Side-chain changes in a minibinder for a putative nucleotidyltransferase

The starting design was a 65-residue minibinder that lay against the edge of a sheet in its target, a putative nucleotidyltransferase from Betaproteobacteria. All structures and shifts in binding described here were computed, not measured.

Target sequence: MRVLRALCTDGAPQSAPRLAAMAGLTPPGTRGVLEPLVRQRLVKVHGSGRAQLYELDTRHPLASSLVDLFQGERRRWEELVESIRGALVHDDAITAAWLYGSVARGHDSPDSDLDLALLVETHGVADRVREALMPLEDAQQIRISLTALTKQELLALPEGDRWWTEVVRDGRVLKGAAPDQARRRLGSATP

Starting binder: GVFEVVLPKESPLGRALLEVLREERRRFEIRATNTYHFLDGTIAVKIWISRRKFEEQMREVERRA

The binder's second strand paired with the target strand running from Leu146 to Ala148. Side chains from the binder's second and third strands met a neighboring target helix at His123, Ala126, Asp127, Arg130 and Met134. Farther out, binder residues Lys9, Arg25, Arg26 and Arg31 formed salt bridges with target aspartates. Each mutant was built on the incumbent, the best design up to that point, and compared with it.

The first mutant was T33I. Binder Thr33, in the second strand, hydrogen-bonded through its backbone to target Arg130 and Leu146. The model left binding about the same, and the starting design stayed. Isoleucine kept those bonds, though binder Asn34 lost its bond to the target's Ala126 backbone. Threonine and isoleucine are both beta-branched and comfortable in strands, which probably made the swap tolerable.

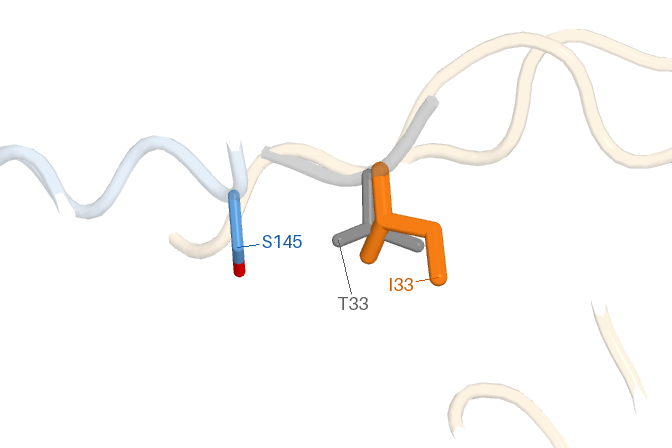
T33I beside target Ser145, with the old side chain gray, the new one orange and the target blue. These views use one predicted model apiece and draw its polar contacts as dashes; the discussion ignores those that don't recur across predictions.

S50K changed a binder loop serine that had no lasting contact with the target. Predicted affinity improved, and this mutant became the incumbent. The lysine made no stable contact either. Elsewhere, binder Lys9 and Arg25 lost their salt bridges to target Asp161 and Asp113, and Arg25 no longer sat near the like-charged target Arg143. These mixed shifts did not clearly explain the gain.

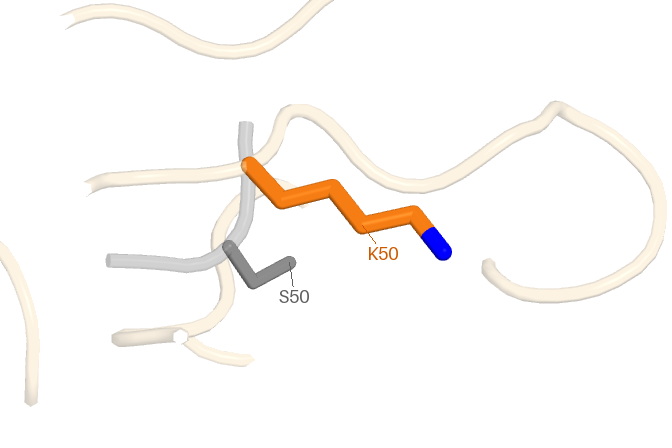
S50K, with no target residue near enough to draw.

Next came N34T. Binder Asn34 hydrogen-bonded to target Arg130 and the backbone of Ala126, while resting against Arg130 and Leu146. The change was predicted to be detrimental to binding. Threonine kept only the Leu146 contact, and a restored Lys9 salt bridge did not compensate. An asparagine amide can donate and accept hydrogen bonds in different directions, and the shorter threonine probably could not reach the same partners.

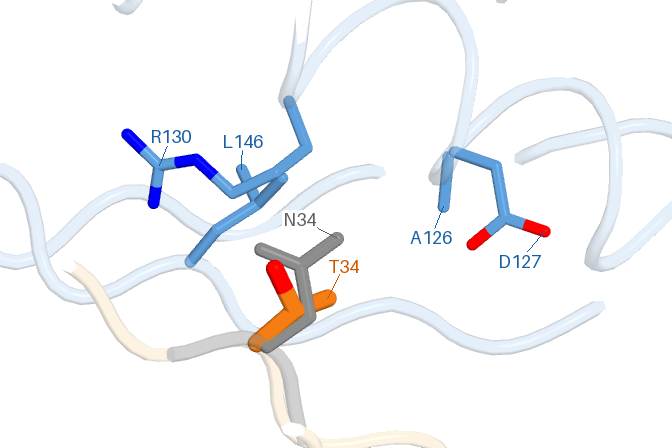
N34T among target Ala126, Asp127, Arg130 and Leu146.

N34M put methionine in the same spot between the target's helix and strand. Modelled binding was severely impaired, and the binder could no longer be placed with confidence. Methionine is longer and lacks the amide, so it may have crowded the site while leaving the polar groups there unsatisfied.

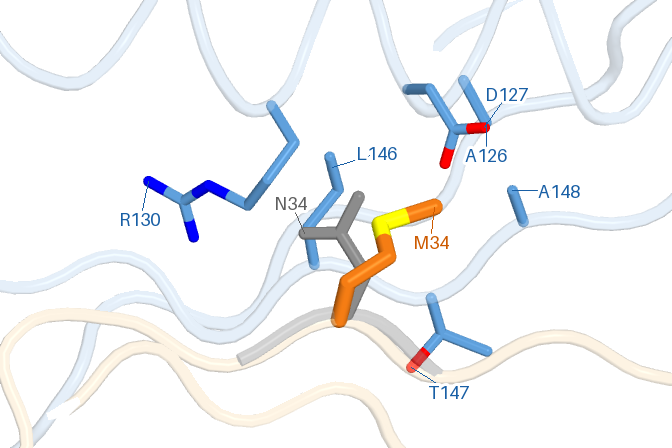
N34M near target Ala126, Arg130, Leu146 and Ala148.

L39H moved to the loop after the binder's second strand, where Leu39 lay against target Gln152 and Glu153. Predicted affinity weakened. Histidine only grazed those residues and Ala156. Glutamine and glutamate have nonpolar carbon stems beneath their polar tips, and leucine likely covered them better than a flat, polar ring did.

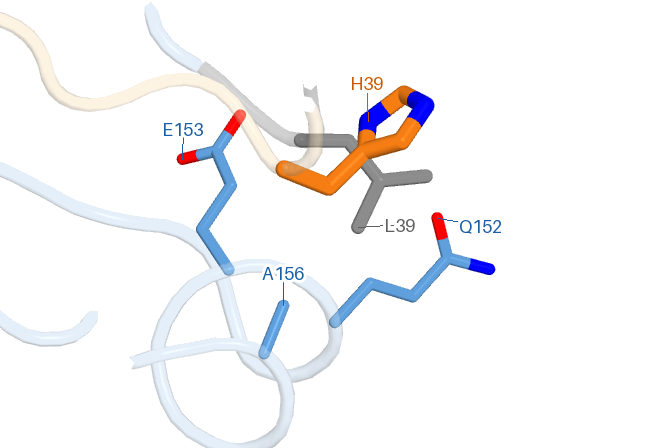
L39H beside target Gln152, Glu153 and Ala156.

F38S replaced the binder phenylalanine that leaned on target His123 at the end of the second strand. In the model, this was highly detrimental to binding, and no reliable arrangement of the complex emerged. Serine offers little surface to a histidine ring, and losing the large aromatic group may also have loosened the binder's own strand.

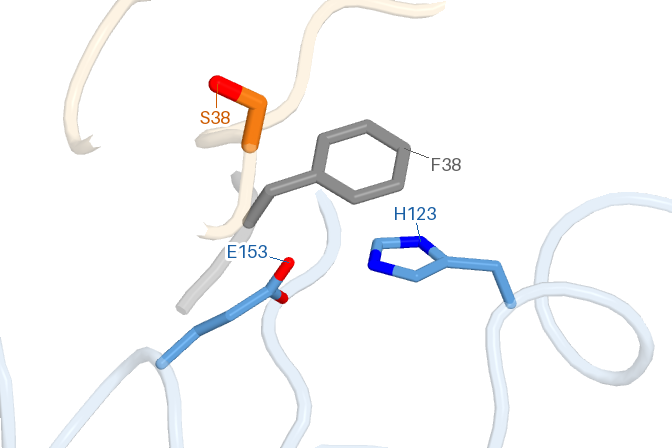
F38S with target His123 and Glu153.

L39N returned to the binder leucine lying over target Gln152 and Glu153. Computed binding fell sharply, leaving the binder's position uncertain. Asparagine is close to leucine in shape but polar, so this result, like the histidine one, suggested a need for a nonpolar surface here.

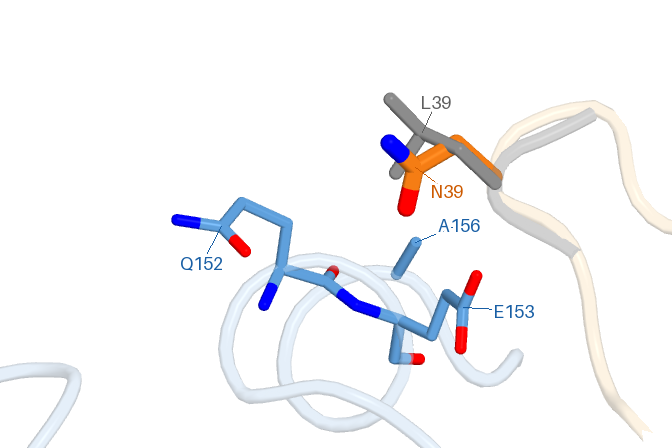
L39N beside target Gln152, Glu153 and Ala156.

K46H changed a lysine in the binder's third strand that formed a salt bridge with target Asp127. Affinity was predicted to drop. Histidine held no steady contact, although binder Lys9 regained its bridge and binder Thr33 picked up a hydrogen bond to target Ser145. Shorter and mostly uncharged at neutral pH, histidine was probably a poor partner for the aspartate.

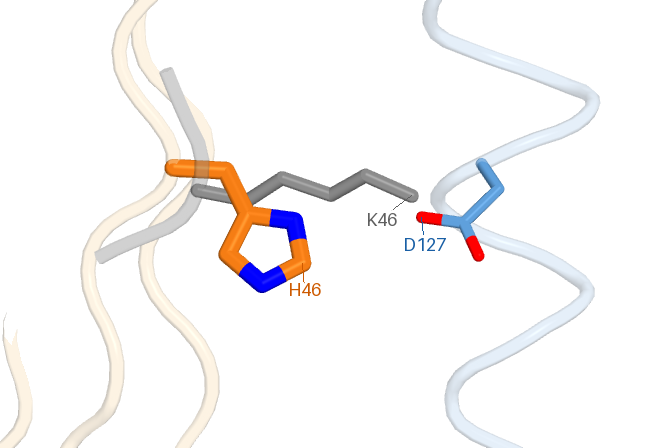
K46H and target Asp127.

A32L enlarged the binder alanine that sat against target Arg130. The change was predicted to harm binding badly, and the model found no convincing placement. A methyl group may have been all that fitted beside this arginine, which also touched binder Thr33, Asn34 and Trp48. Pushing it aside could have disturbed them all.

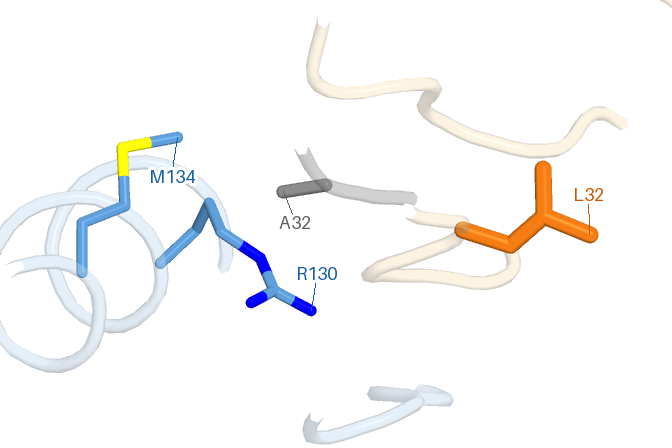
A32L overlaid on the earlier pose, near target Arg130 and Met134.

Y36N replaced a binder tyrosine that covered target His123 and Ala126 and hydrogen-bonded to Asp127. Modelled binding was greatly impaired, with no dependable pose. Asparagine can form hydrogen bonds, but it presumably lacked both the ring to cover the helix and the length to reach the aspartate.

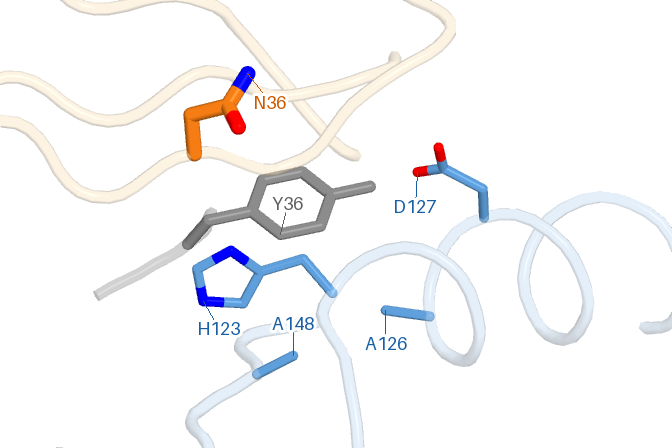
Y36N overlaid on the earlier pose, near target His123, Ala126 and Asp127.

W48P changed the tryptophan in the binder's third strand that rested on target Arg130 and Met134. Predicted affinity weakened drastically, and the complex was no longer well defined. Proline removed a broad ring suited to arginine and methionine, and it also lacks the backbone NH used in strand pairing. Lost packing, a damaged fold or both could have been responsible.

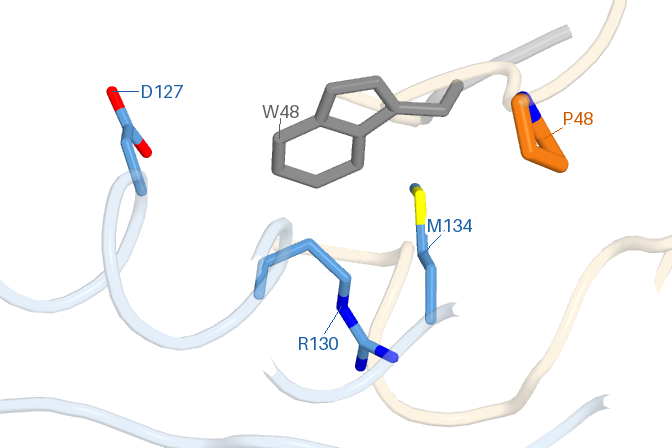
W48P overlaid on the earlier pose, near target Asp127, Arg130 and Met134.

N34R revisited the binder asparagine that linked target Ala126 and Arg130. For predicted binding, the change was very detrimental, and no trustworthy pose remained. A long cationic side chain probably struggled to fit the space, and it would have brought positive charge close to the target's own arginine.

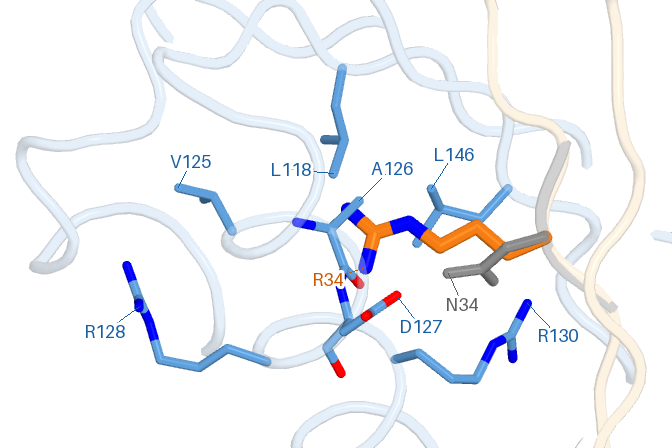
N34R overlaid on the earlier pose, among target Ala126, Asp127, Arg130 and Leu146.

N34S swapped that hydrogen-bonding asparagine for serine. The model showed impaired binding. Like threonine, serine touched only target Leu146. The pattern suggested that short replacements fitted but missed the hydrogen bonds, whereas long ones disrupted the site altogether.

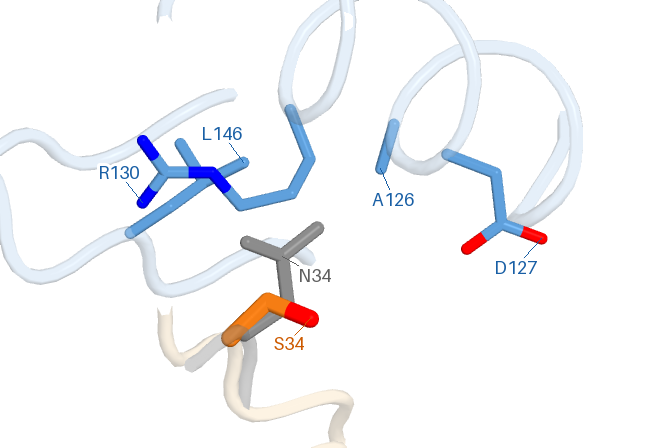
N34S among target Ala126, Asp127, Arg130 and Leu146.

T35R changed the middle of the binder's paired strand, where Thr35 made backbone hydrogen bonds with target Leu146 and Ala148 and nestled against Thr147. Computed affinity was far weaker, and the binder had no clear resting place. Arginine has the same backbone groups, so its bulk, its charge or the loss of beta branching likely upset the pairing.

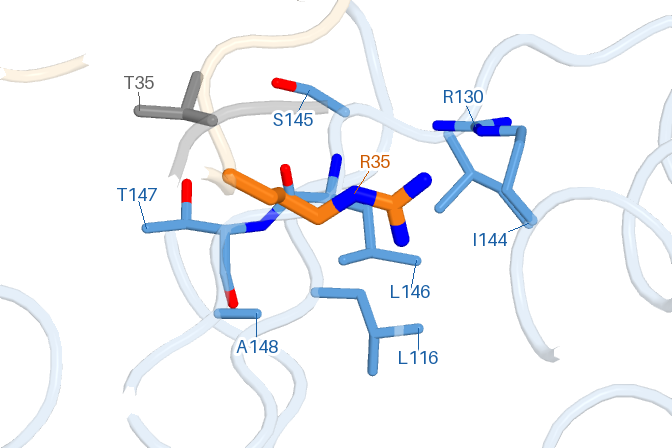
T35R overlaid on the earlier pose, near target Ser145, Leu146, Thr147 and Ala148.

L39I tried leucine's isomer at the binder's contact with target Gln152 and Glu153. The change was roughly neutral for predicted binding, and the S50K design remained the incumbent. Isoleucine lay against the same residues, consistent with nonpolar character mattering more here than exact branching.

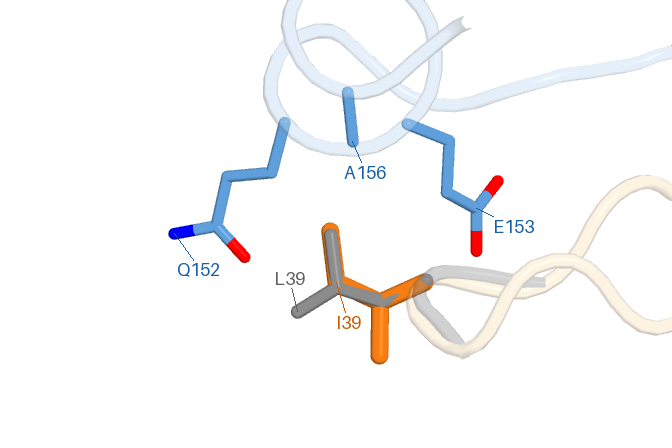
L39I beside target Gln152, Glu153 and Ala156.

Q57L changed a glutamine in the binder's second helix that had no persistent target contact. Modelled binding improved greatly, and the mutant, now carrying S50K+Q57L, became the incumbent. Leucine made no steady contact either. Binder Lys9 and Arg25 recovered their salt bridges to target Asp161 and Asp113, while binder Arg31 stopped packing against target Met134. Leucine favors helices and might have steadied the binder's fold, but the contacts did not establish a cause, and the Lys9 bridge had also reappeared in poorer mutants.

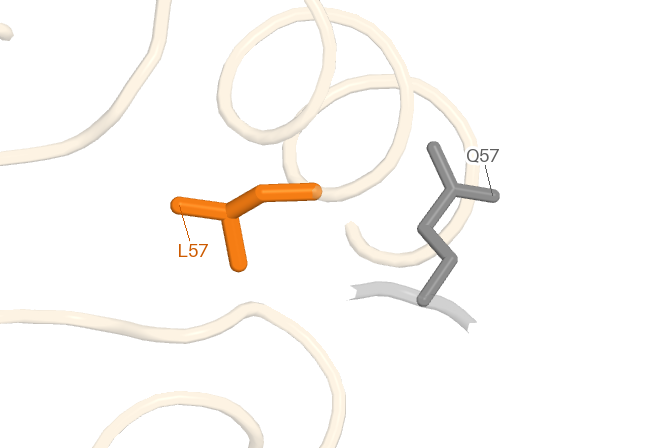
Q57L with the old binder overlaid on the new pose and no target residue near enough to draw.

L39I was then tested on this incumbent, whose Leu39 still touched target Gln152 and Glu153. Predicted affinity stayed about level, and leucine was retained. Isoleucine now met target Gln152 and Ala156, again suggesting that either aliphatic side chain could serve.

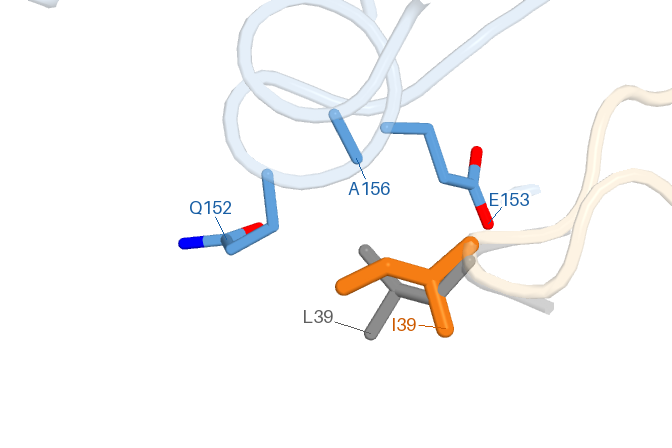
L39I in the Q57L background, beside target Gln152, Glu153 and Ala156.

The best design overall was S50K+Q57L, which had a confidently modelled interface and was predicted to bind far better than the start.

Final binder: GVFEVVLPKESPLGRALLEVLREERRRFEIRATNTYHFLDGTIAVKIWIKRRKFEELMREVERRA

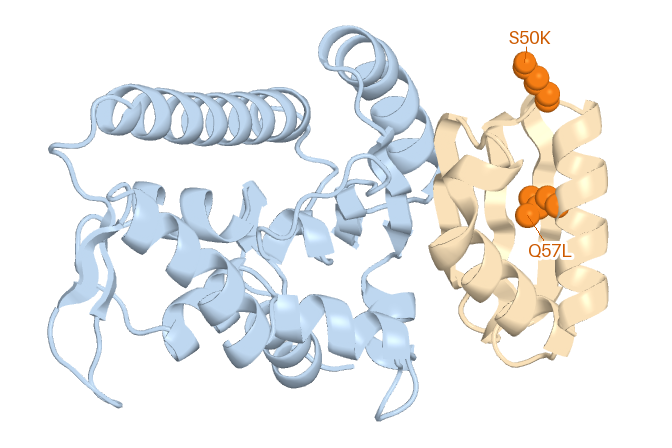
The final complex, with the target pale blue, the binder pale orange and the changed side chains as orange spheres.

For this target, the predictions favored a binder strand paired with the target's Leu146 to Ala148 stretch and lined with closely fitting side chains. They preferred a small alanine at binder position 32 against target Arg130, an asparagine at 34 bonding to Ala126 and Arg130, and a compact threonine at 35 beside Thr147. Position 33 accepted either threonine or isoleucine. Along the target helix, they favored aromatic rings at binder positions 36, 38 and 48, covering His123, Ala126, Arg130 and Met134, with a lysine at 46 reaching Asp127. Leucine or isoleucine at binder position 39 suited the patch around target Gln152.

The predictions argued against extra bulk at binder positions 32, 34 and 35, short hydroxyl side chains at 34, polar residues at 39, and giving up the aromatic rings or the charge at 46. Both predicted gains, lysine at 50 and leucine at 57, came from residues with no steady target contact, so the modelling favored preserving the central interface and exploring the binder positions outside it.